An arginine in a loop, just past the end of a helix, stood out at the site studied here on the divalent-cation tolerance protein CutA from Bacteria candidate phyla. Around it lay two helical stretches, bearing lysines among small and nonpolar side chains. The binder was a helical miniprotein of 63 residues.

Target sequence: MTDKIVVLVTVPDQKTAETIANKLLKARLIACAQILPGLQSIYEWEGKVERSQEWLVILKSRSDAFETLSAKIQALHPYKVPQIVALPIERGHLPYLQWMDEVMGIPANRAE

Starting binder sequence: GRLLTPAEQAEVLARADEKRRRLARAVFRDAARASPARREELYRDFLDDFGDDPEARRILLGQ

The two are predicted to dock like this:
Amino acid sequence: MTDKIVVLVTVPDQKTAETIANKLLKARLIACAQILPGLQSIYEWEGKVERSQEWLVILKSRSDAFETLSAKIQALHPYKVPQIVALPIERGHLPYLQWMDEVMGIPANRAE
Amino acid sequence: GRLLTPAEQAEVLARADEKRRRLARAVFRDAARASPARREELYRDFLDDFGDDPEARRILLGQ
């Protein structure tokens, strides 16, 4: 199990996805983001099945950044209860994981 | 970047709406464990997210 995570965030439009991704990158709270359109969300609300078109934002980050990352997304997100879910990266290509640390401002000489 | 006193943190929190207060608390927690350089970065990013607030800027950056 690495100290890296993938974070999934659902947003209502491309502009929201880009704003969140760009601000998280600037804050060094993520290493990168991918934005996917064409998400159909299906869920139950008050006994009725609802459907909506959304965007999926896939964020690559570190476990120790999640609390601040989540708080920043919540501050920028138009929903009151946005989907923000972290998945641990069990294994990864070591140079890629090291690159993530570098981009997020983690000293390169501190690993193991 | 500077470490804030509890009174300074409370003043920044009092100026924020609920979403900003949540973020500010996370920023203060991270700042307590950060290098001075990283602390400065955290404060500047927080200020950039929520529009111009000269008083919060003065408190966080120490003008």

All structures were computed, and every outcome came from the score of a modelled interface, with no experiment to confirm it.

At the start, the binder's second helix lay along the target stretch from Thr68 to Ala75. Its third helix offered acidic side chains to the target's Lys23, Lys26, Arg28 and Lys72. Every substitution below was made in the binder, and each variant was compared with the working design, the best one up to that point.

## Variant 1: position 11

E11A left predicted binding about the same. The binder's Glu11 sat in the first helix with no lasting hold on the target, and alanine had none either. Removing a charge away from the interface apparently mattered little, and the starting design was kept.

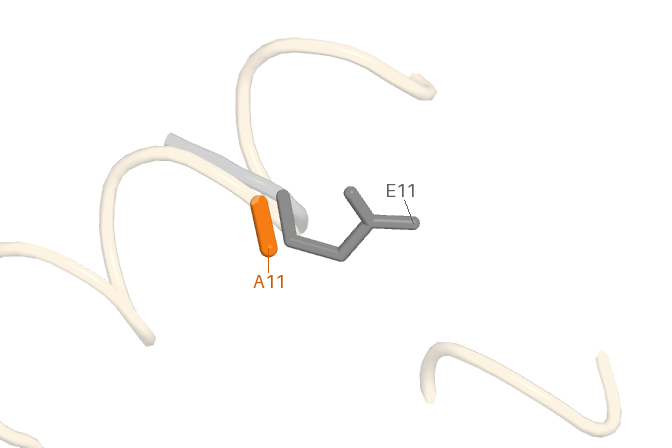
E11A is shown with no target residue near enough to draw, in a scheme where old side chains are gray, new ones orange and target residues blue. Here and below, any dashes link polar atoms that lie close in one sampled model; the text counts only contacts that most of the models share.

## Variant 2: position 48

D48A brought neither a predicted gain nor a loss. Asp48, in the binder's third helix, had formed a salt bridge with the target's Lys26, which alanine could not replace. Exposed charge pairs often contribute little because water competes for both partners, and that may have applied here. The substitution was not kept.

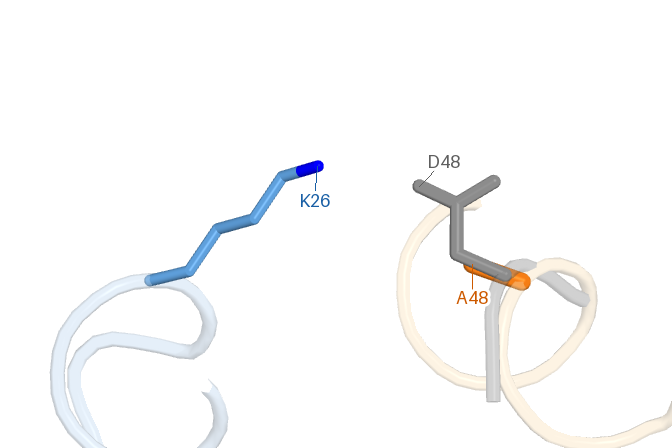
D48A is shown beside the target's Lys26.

## Variant 3: positions 30 and 49

D30W with D49Q was predicted to diminish binding. The binder's Asp30 had hydrogen-bonded to the target's Thr68, while Asp49 had paired with the target's Lys23 and Lys72. The variant could not be placed reliably, so its contacts were unknown. Either the bulk of tryptophan or the loss of a negative charge could have been responsible, and both changes were discarded.

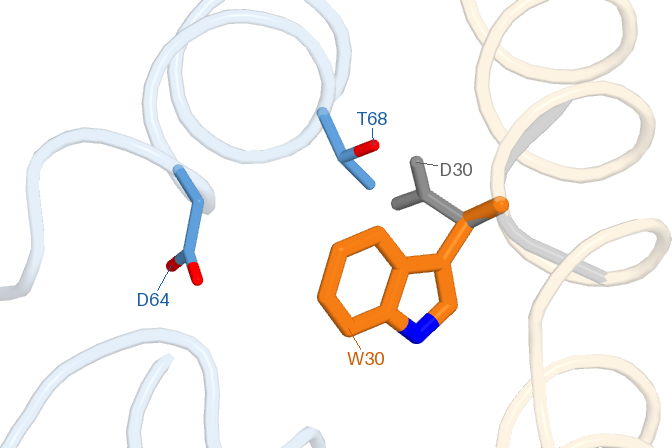
D30W is shown near the target's Asp64 and Thr68, with the variant laid onto the earlier design's pose.

## Variant 4: position 30

D30H gave a large predicted gain. Histidine, in the binder's second helix, kept the hydrogen bond to the target's Thr68. Elsewhere, the binder's Arg33 and Arg38 gained hydrogen bonds to the backbone of the target's Asp64 and Arg28, respectively. The binder's Ala26 shifted from the target's Thr68 to Glu67, and its Lys19 let go of the target's Gln74.

A plausible reading was that histidine preserved the polar contact while removing a negative charge near the target's acidic Asp64 and Glu67, letting the helix settle differently. This variant became the working design.

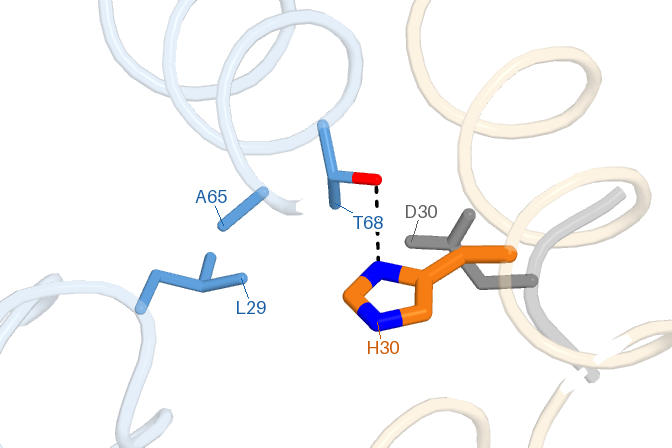
D30H is shown with the target's Leu29, Ala65 and Thr68.

## Variant 5: positions 23 and 24

L23Y together with A24L was superior by the score. The binder's Leu23 had rested against the target's Ala71 and Lys72, and tyrosine extended that contact to Thr68. A flat ring can cover both a small alanine and the nonpolar stem of a lysine. On the binder's third helix, Asp45 and Asp49 also gained salt bridges to the target's Lys26.

Position 24 made no lasting target contact as alanine or leucine. Tyrosine was therefore the likelier contributor, though the pair was never separated. Both substitutions were carried forward.

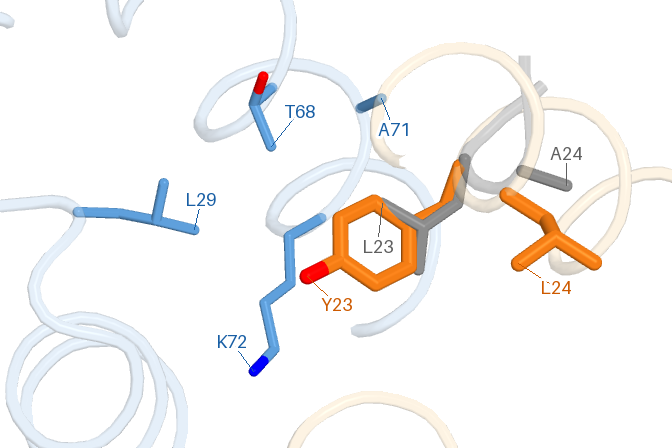
L23Y and A24L are shown with the target's Leu29, Thr68, Ala71 and Lys72.

## Variant 6: positions 19 and 41

With K19R and E41A, the binder was predicted to bind worse. Arg19 kept the lysine's contact with the target's Ala75 and added hydrogen bonds to the backbone of the target's His77 and Tyr79. At binder position 41, however, alanine gave up the packing and salt bridge that glutamate had made with the target's Arg28. That loss may have outweighed the new bonds, and the pair was dropped.

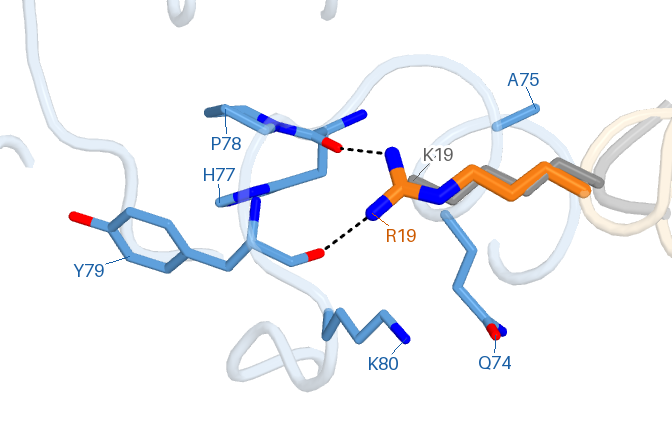
K19R is shown near the target's Ala75, His77 and Tyr79.

## Variant 7: positions 23 and 33

Y23G plus R33Y produced a large predicted loss, and no dependable binding arrangement emerged. Glycine removed the ring that had covered the target's Thr68, Ala71 and Lys72, and it also tends to loosen helices. Tyrosine replaced the binder arginine that had bonded to the backbone of the target's Asp64. Either could have done the damage, and neither was retained.

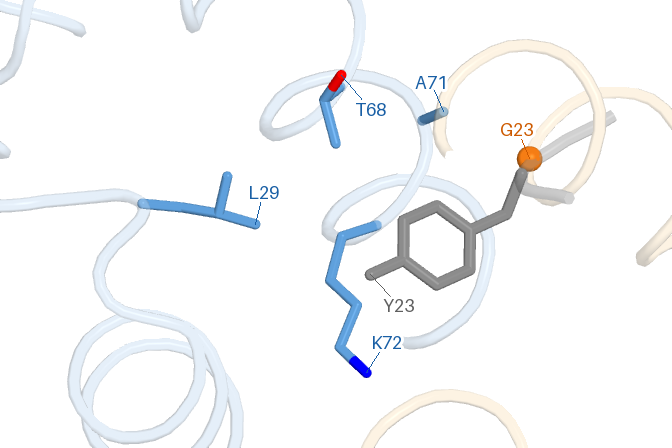
Y23G is shown with the target's Leu29, Thr68, Ala71 and Lys72.

## Variant 8: position 23

Y23S was predicted to bind far worse. This variant also lacked a trustworthy pose, but here a single substitution accounted for it. Serine is too short and polar to cover the target's Thr68, Ala71 and Lys72 as tyrosine had, which suggested that this patch needed a substantial nonpolar surface. The working design kept Tyr23.

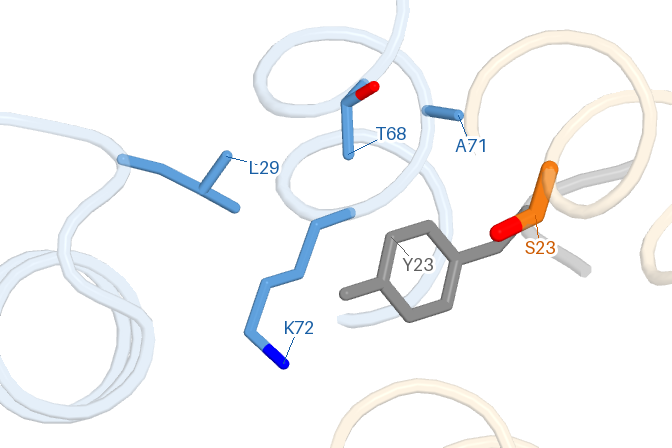
Y23S is shown facing the target's Leu29, Thr68, Ala71 and Lys72.

## Variant 9: positions 33 and 45

R33Y with D45Y was far inferior by the score, and the variant's position on the target was uncertain. The binder's Asp45 had lain against the target's Ala27 and paired with its Lys26 and Lys72. Tyrosine brought bulk and no charge to that basic spot. Since Arg33, which had bonded to the target's Asp64 backbone, was replaced too, the cause stayed unresolved. The pair was rejected.

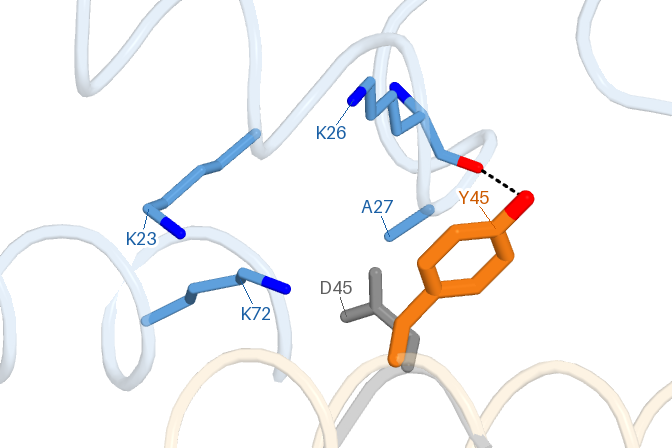
D45Y is shown among the target's Lys23, Lys26, Ala27 and Lys72.

## Variant 10: positions 19 and 41

K19R combined with E41R was predicted to diminish binding greatly. The binder's Arg19 touched the target's Ala75 and bonded to its backbone. Arg41 still leaned on the target's Arg28, but two positive charges now stood where a salt bridge had been. New contacts from the binder's Ser35 and Arg38 to the target's Glu112 did not compensate.

Variant 6 also carried K19R, so the steeper loss here pointed to position 41, where reversing the charge seemed to cost more than removing it. The working design was unchanged.

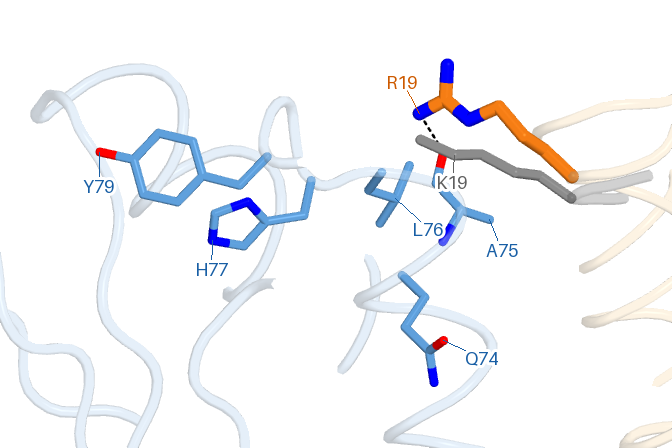
K19R is shown near the target's Gln74, Ala75 and His77.

## Variant 11: positions 20 and 22

R20Y and R22P together were predicted to boost binding. The binder's Arg20 had made no stable target contact, whereas Tyr20 lay against the target's Ala75, as the binder's Lys19 drew back from it. Arg22 had only grazed the target's Ala71 and Gln74, and proline merely brushed Ala71.

The new packing may have helped, as may the removal of two positive charges from a binder facing a basic site. Proline usually strains a helix, yet was tolerated in this pair. Neither substitution could be credited alone, and both entered the working design.

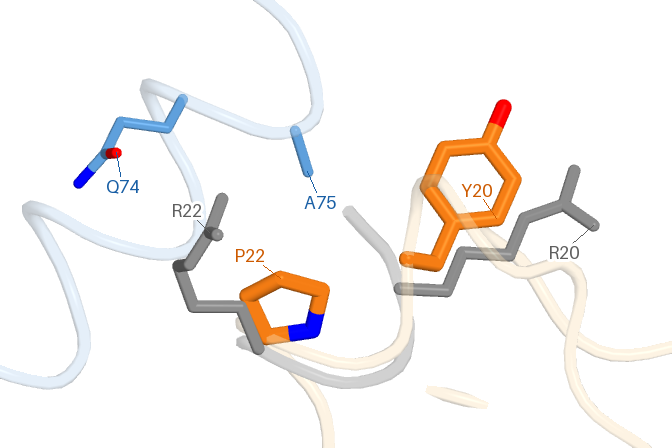
R20Y and R22P are shown near the target's Gln74 and Ala75.

## Variant 12: position 20

Y20L was predicted to bind about equally well. Leucine made only glancing contact with the target's Ala75, and the binder's Phe50 lost its packing against the target's Lys72. The aromatic ring at position 20 therefore seemed dispensable, which cautioned against attributing the previous gain to it. Tyr20 stayed.

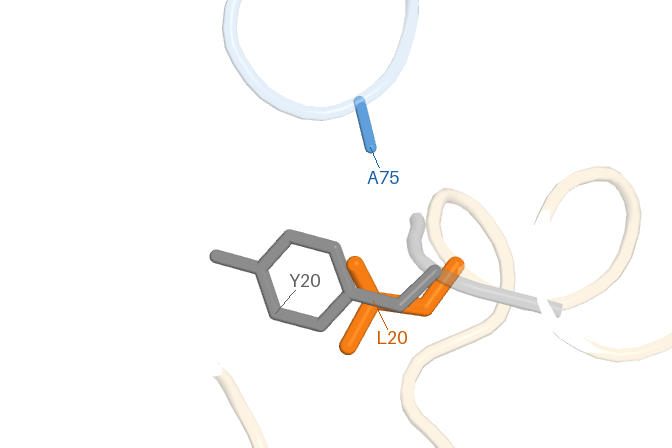
Y20L is shown beside the target's Ala75.

## Variant 13: positions 19 and 23

K19W with Y23Q led to a steep predicted loss, with no reliably docked structure. The binder's Lys19 had scarcely reached the target's Ala75, while Tyr23 had covered the target's Ala71 and Lys72. Putting polar glutamine on that patch echoed Y23S, although the large tryptophan could also have interfered. Neither was adopted.

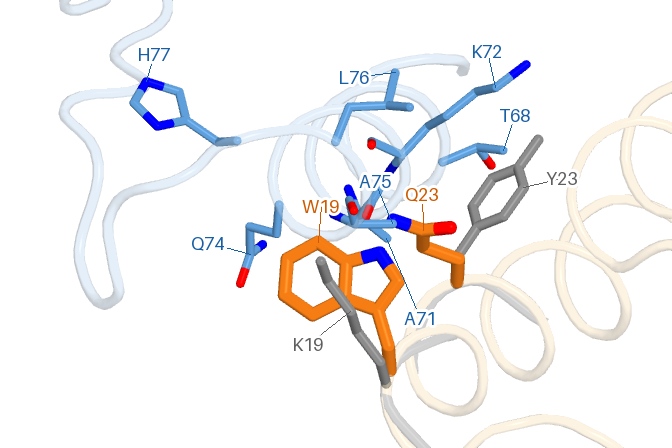
K19W and Y23Q are shown near the target's Ala71, Lys72 and Ala75, with the variant laid onto the earlier design's pose.

## Variant 14: positions 45 and 49

D45F plus D49W was predicted to bind much worse, and its placement was unreliable. The binder's Asp45 had paired with the target's Lys72, and Asp49 with the target's Lys23, Lys26 and Lys72. Two bulky neutral rings probably left this lysine cluster without charge partners and may have crowded it. Both aspartates were kept.

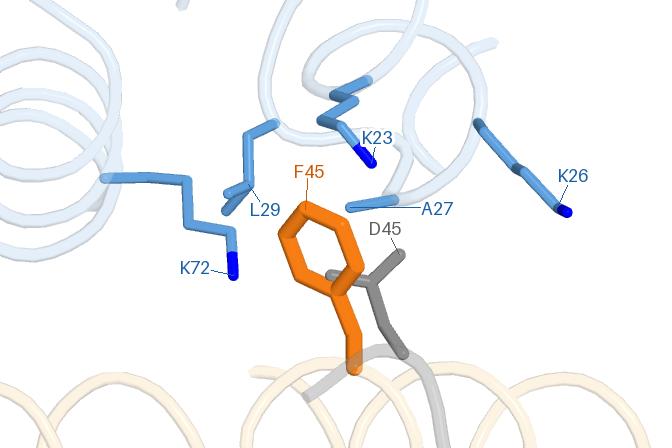
D45F is shown with the target's Lys23, Lys26, Ala27 and Lys72.

## Variant 15: position 50

F50Y was inferior by the score. Phe50, in the binder's third helix, had nestled against the target's Lys72, Ala75 and Leu76, but tyrosine made no lasting contact. The binder's Asp49 also lost its bridge to the target's Lys26, and new contacts from the binder's Tyr23 and Ala26 did not make up the difference. The added hydroxyl was presumably hard to accommodate on a largely nonpolar patch, and Phe50 remained.

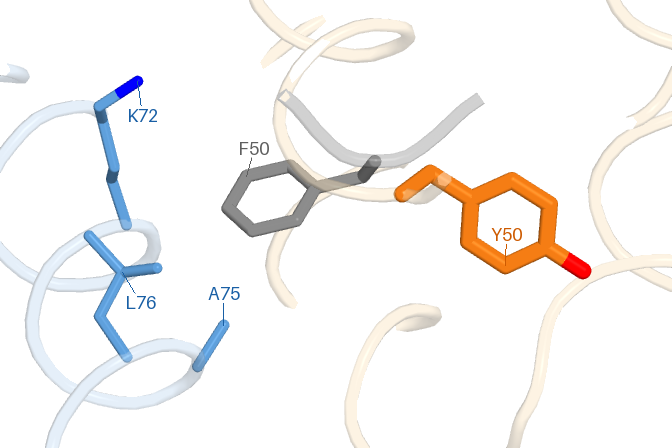
F50Y is shown with the target's Lys72, Ala75 and Leu76.

## Variant 16: positions 41 and 48

E41P with D48M was predicted to diminish binding sharply. Proline lost the glutamate's hold on the target's Arg28 and may have distorted the binder's third helix. Met48 touched the target's Lys26 without pairing with its charge, and the binder's Asp49 lost its bridge to that lysine too. Because D48A had been harmless in the starting design, position 41 was the stronger suspect. The variant was set aside.

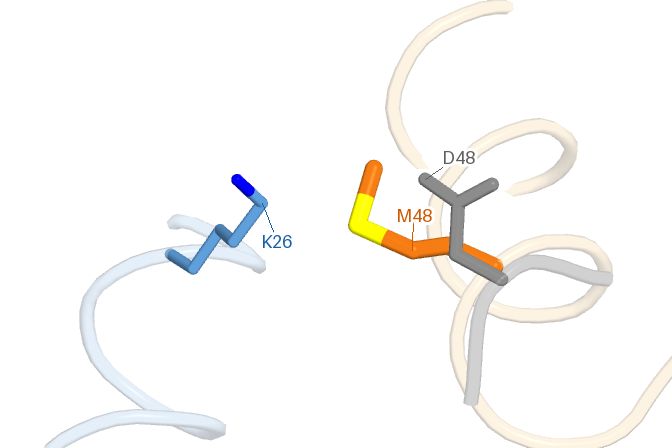
D48M is shown beside the target's Lys26.

## Variant 17: positions 20 and 48

Y20D and D48P together gave a large predicted loss. The binder's Asp20 hardly reached the target's Ala75, and Pro48 lost the salt bridge to the target's Lys26. The neighboring Asp49 also came away from the target's Lys23 and Lys26. Proline may have disturbed the helix that presented these charges, though an aspartate facing nonpolar alanine could have contributed. Neither was carried forward.

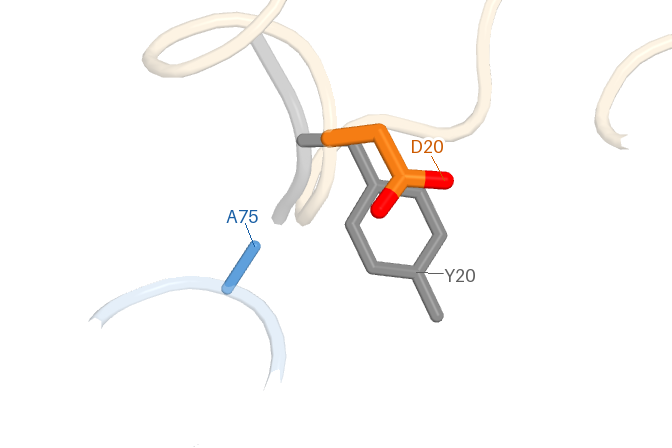
Y20D is shown near the target's Ala75.

## Variant 18: positions 19 and 26

K19D with A26F proved far inferior by the score and yielded no credible pose. The binder's Ala26 had lightly touched the target's Glu67, Thr68 and Ala71, where the facing helices may have left too little room for phenylalanine. The charge reversal at position 19, near the target's Ala75, could not be excluded as a cause. Both were discarded.

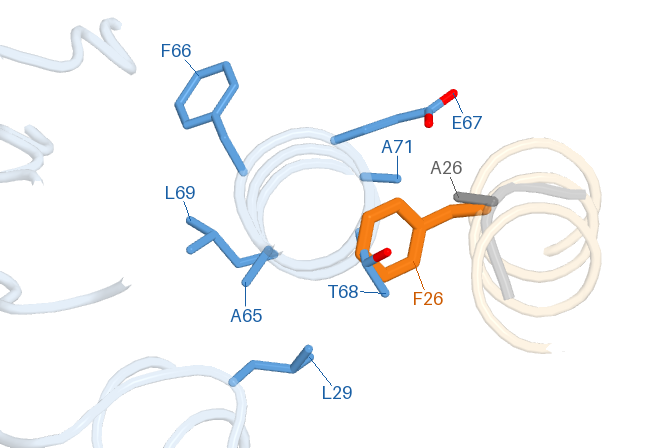
A26F is shown against the target's Glu67, Thr68 and Ala71, with the variant laid onto the earlier design's pose.

## Variant 19: positions 26 and 49

With A26S and D49N, the binder was predicted to bind far worse. The binder's Ser26 rested against the target's Glu67, a modest change from alanine's light contact. Asn49 made a hydrogen bond to the target's Lys23, but the aspartate's salt bridges to the target's Lys23, Lys26 and Lys72 were gone. Since asparagine is nearly the same shape as aspartate, lost charge was the likeliest explanation, though serine was not tested separately. The pair was not kept.

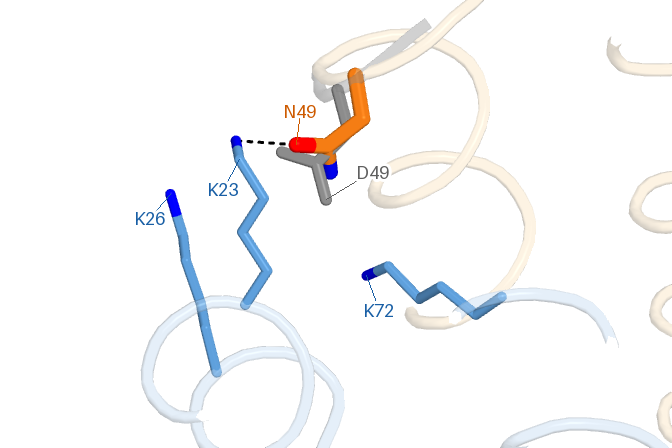
D49N is shown among the target's Lys23, Lys26 and Lys72.

## What the target wanted

The best design overall was variant 11, carrying R20Y, R22P, L23Y, A24L and D30H. It was predicted to bind far better than the starting design, with a confidently modelled interface.

Final binder sequence: GRLLTPAEQAEVLARADEKYRPYLRAVFRHAARASPARREELYRDFLDDFGDDPEARRILLGQ

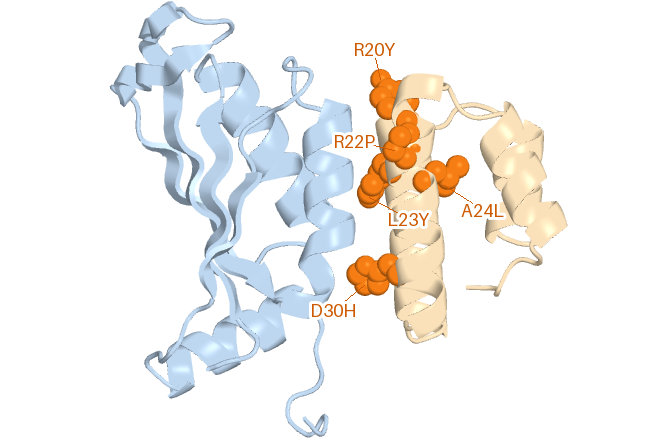
The final complex is shown with the target in pale blue, the binder in pale orange and the side chains that differ from the start as orange spheres.

On the binder's second helix, the predictions favored histidine over aspartate at position 30, bonded to the target's Thr68, and a large side chain such as tyrosine at 23, covering the target's Ala71 and Lys72. Tyrosine and leucine served about equally at 20, near the target's Ala75. The binder's Arg29 also paired with the target's Glu67 in the final model, but was never varied.

On the third helix, they favored phenylalanine at 50, against the target's Lys72, Ala75 and Leu76, and acidic side chains facing the basic residues: Glu41 for the target's Arg28, and Asp45 and Asp49 for its lysine cluster. The case for these acids rested on paired substitutions, while Asp48 appeared expendable in the starting design.

The predictions argued most directly against a small polar residue at binder position 23, an added hydroxyl at 50 and a positive charge at 41. Less certainly, they disfavored bulky rings at 26, 30, 45 or 49, loss of the charge at 49, and proline within the third helix.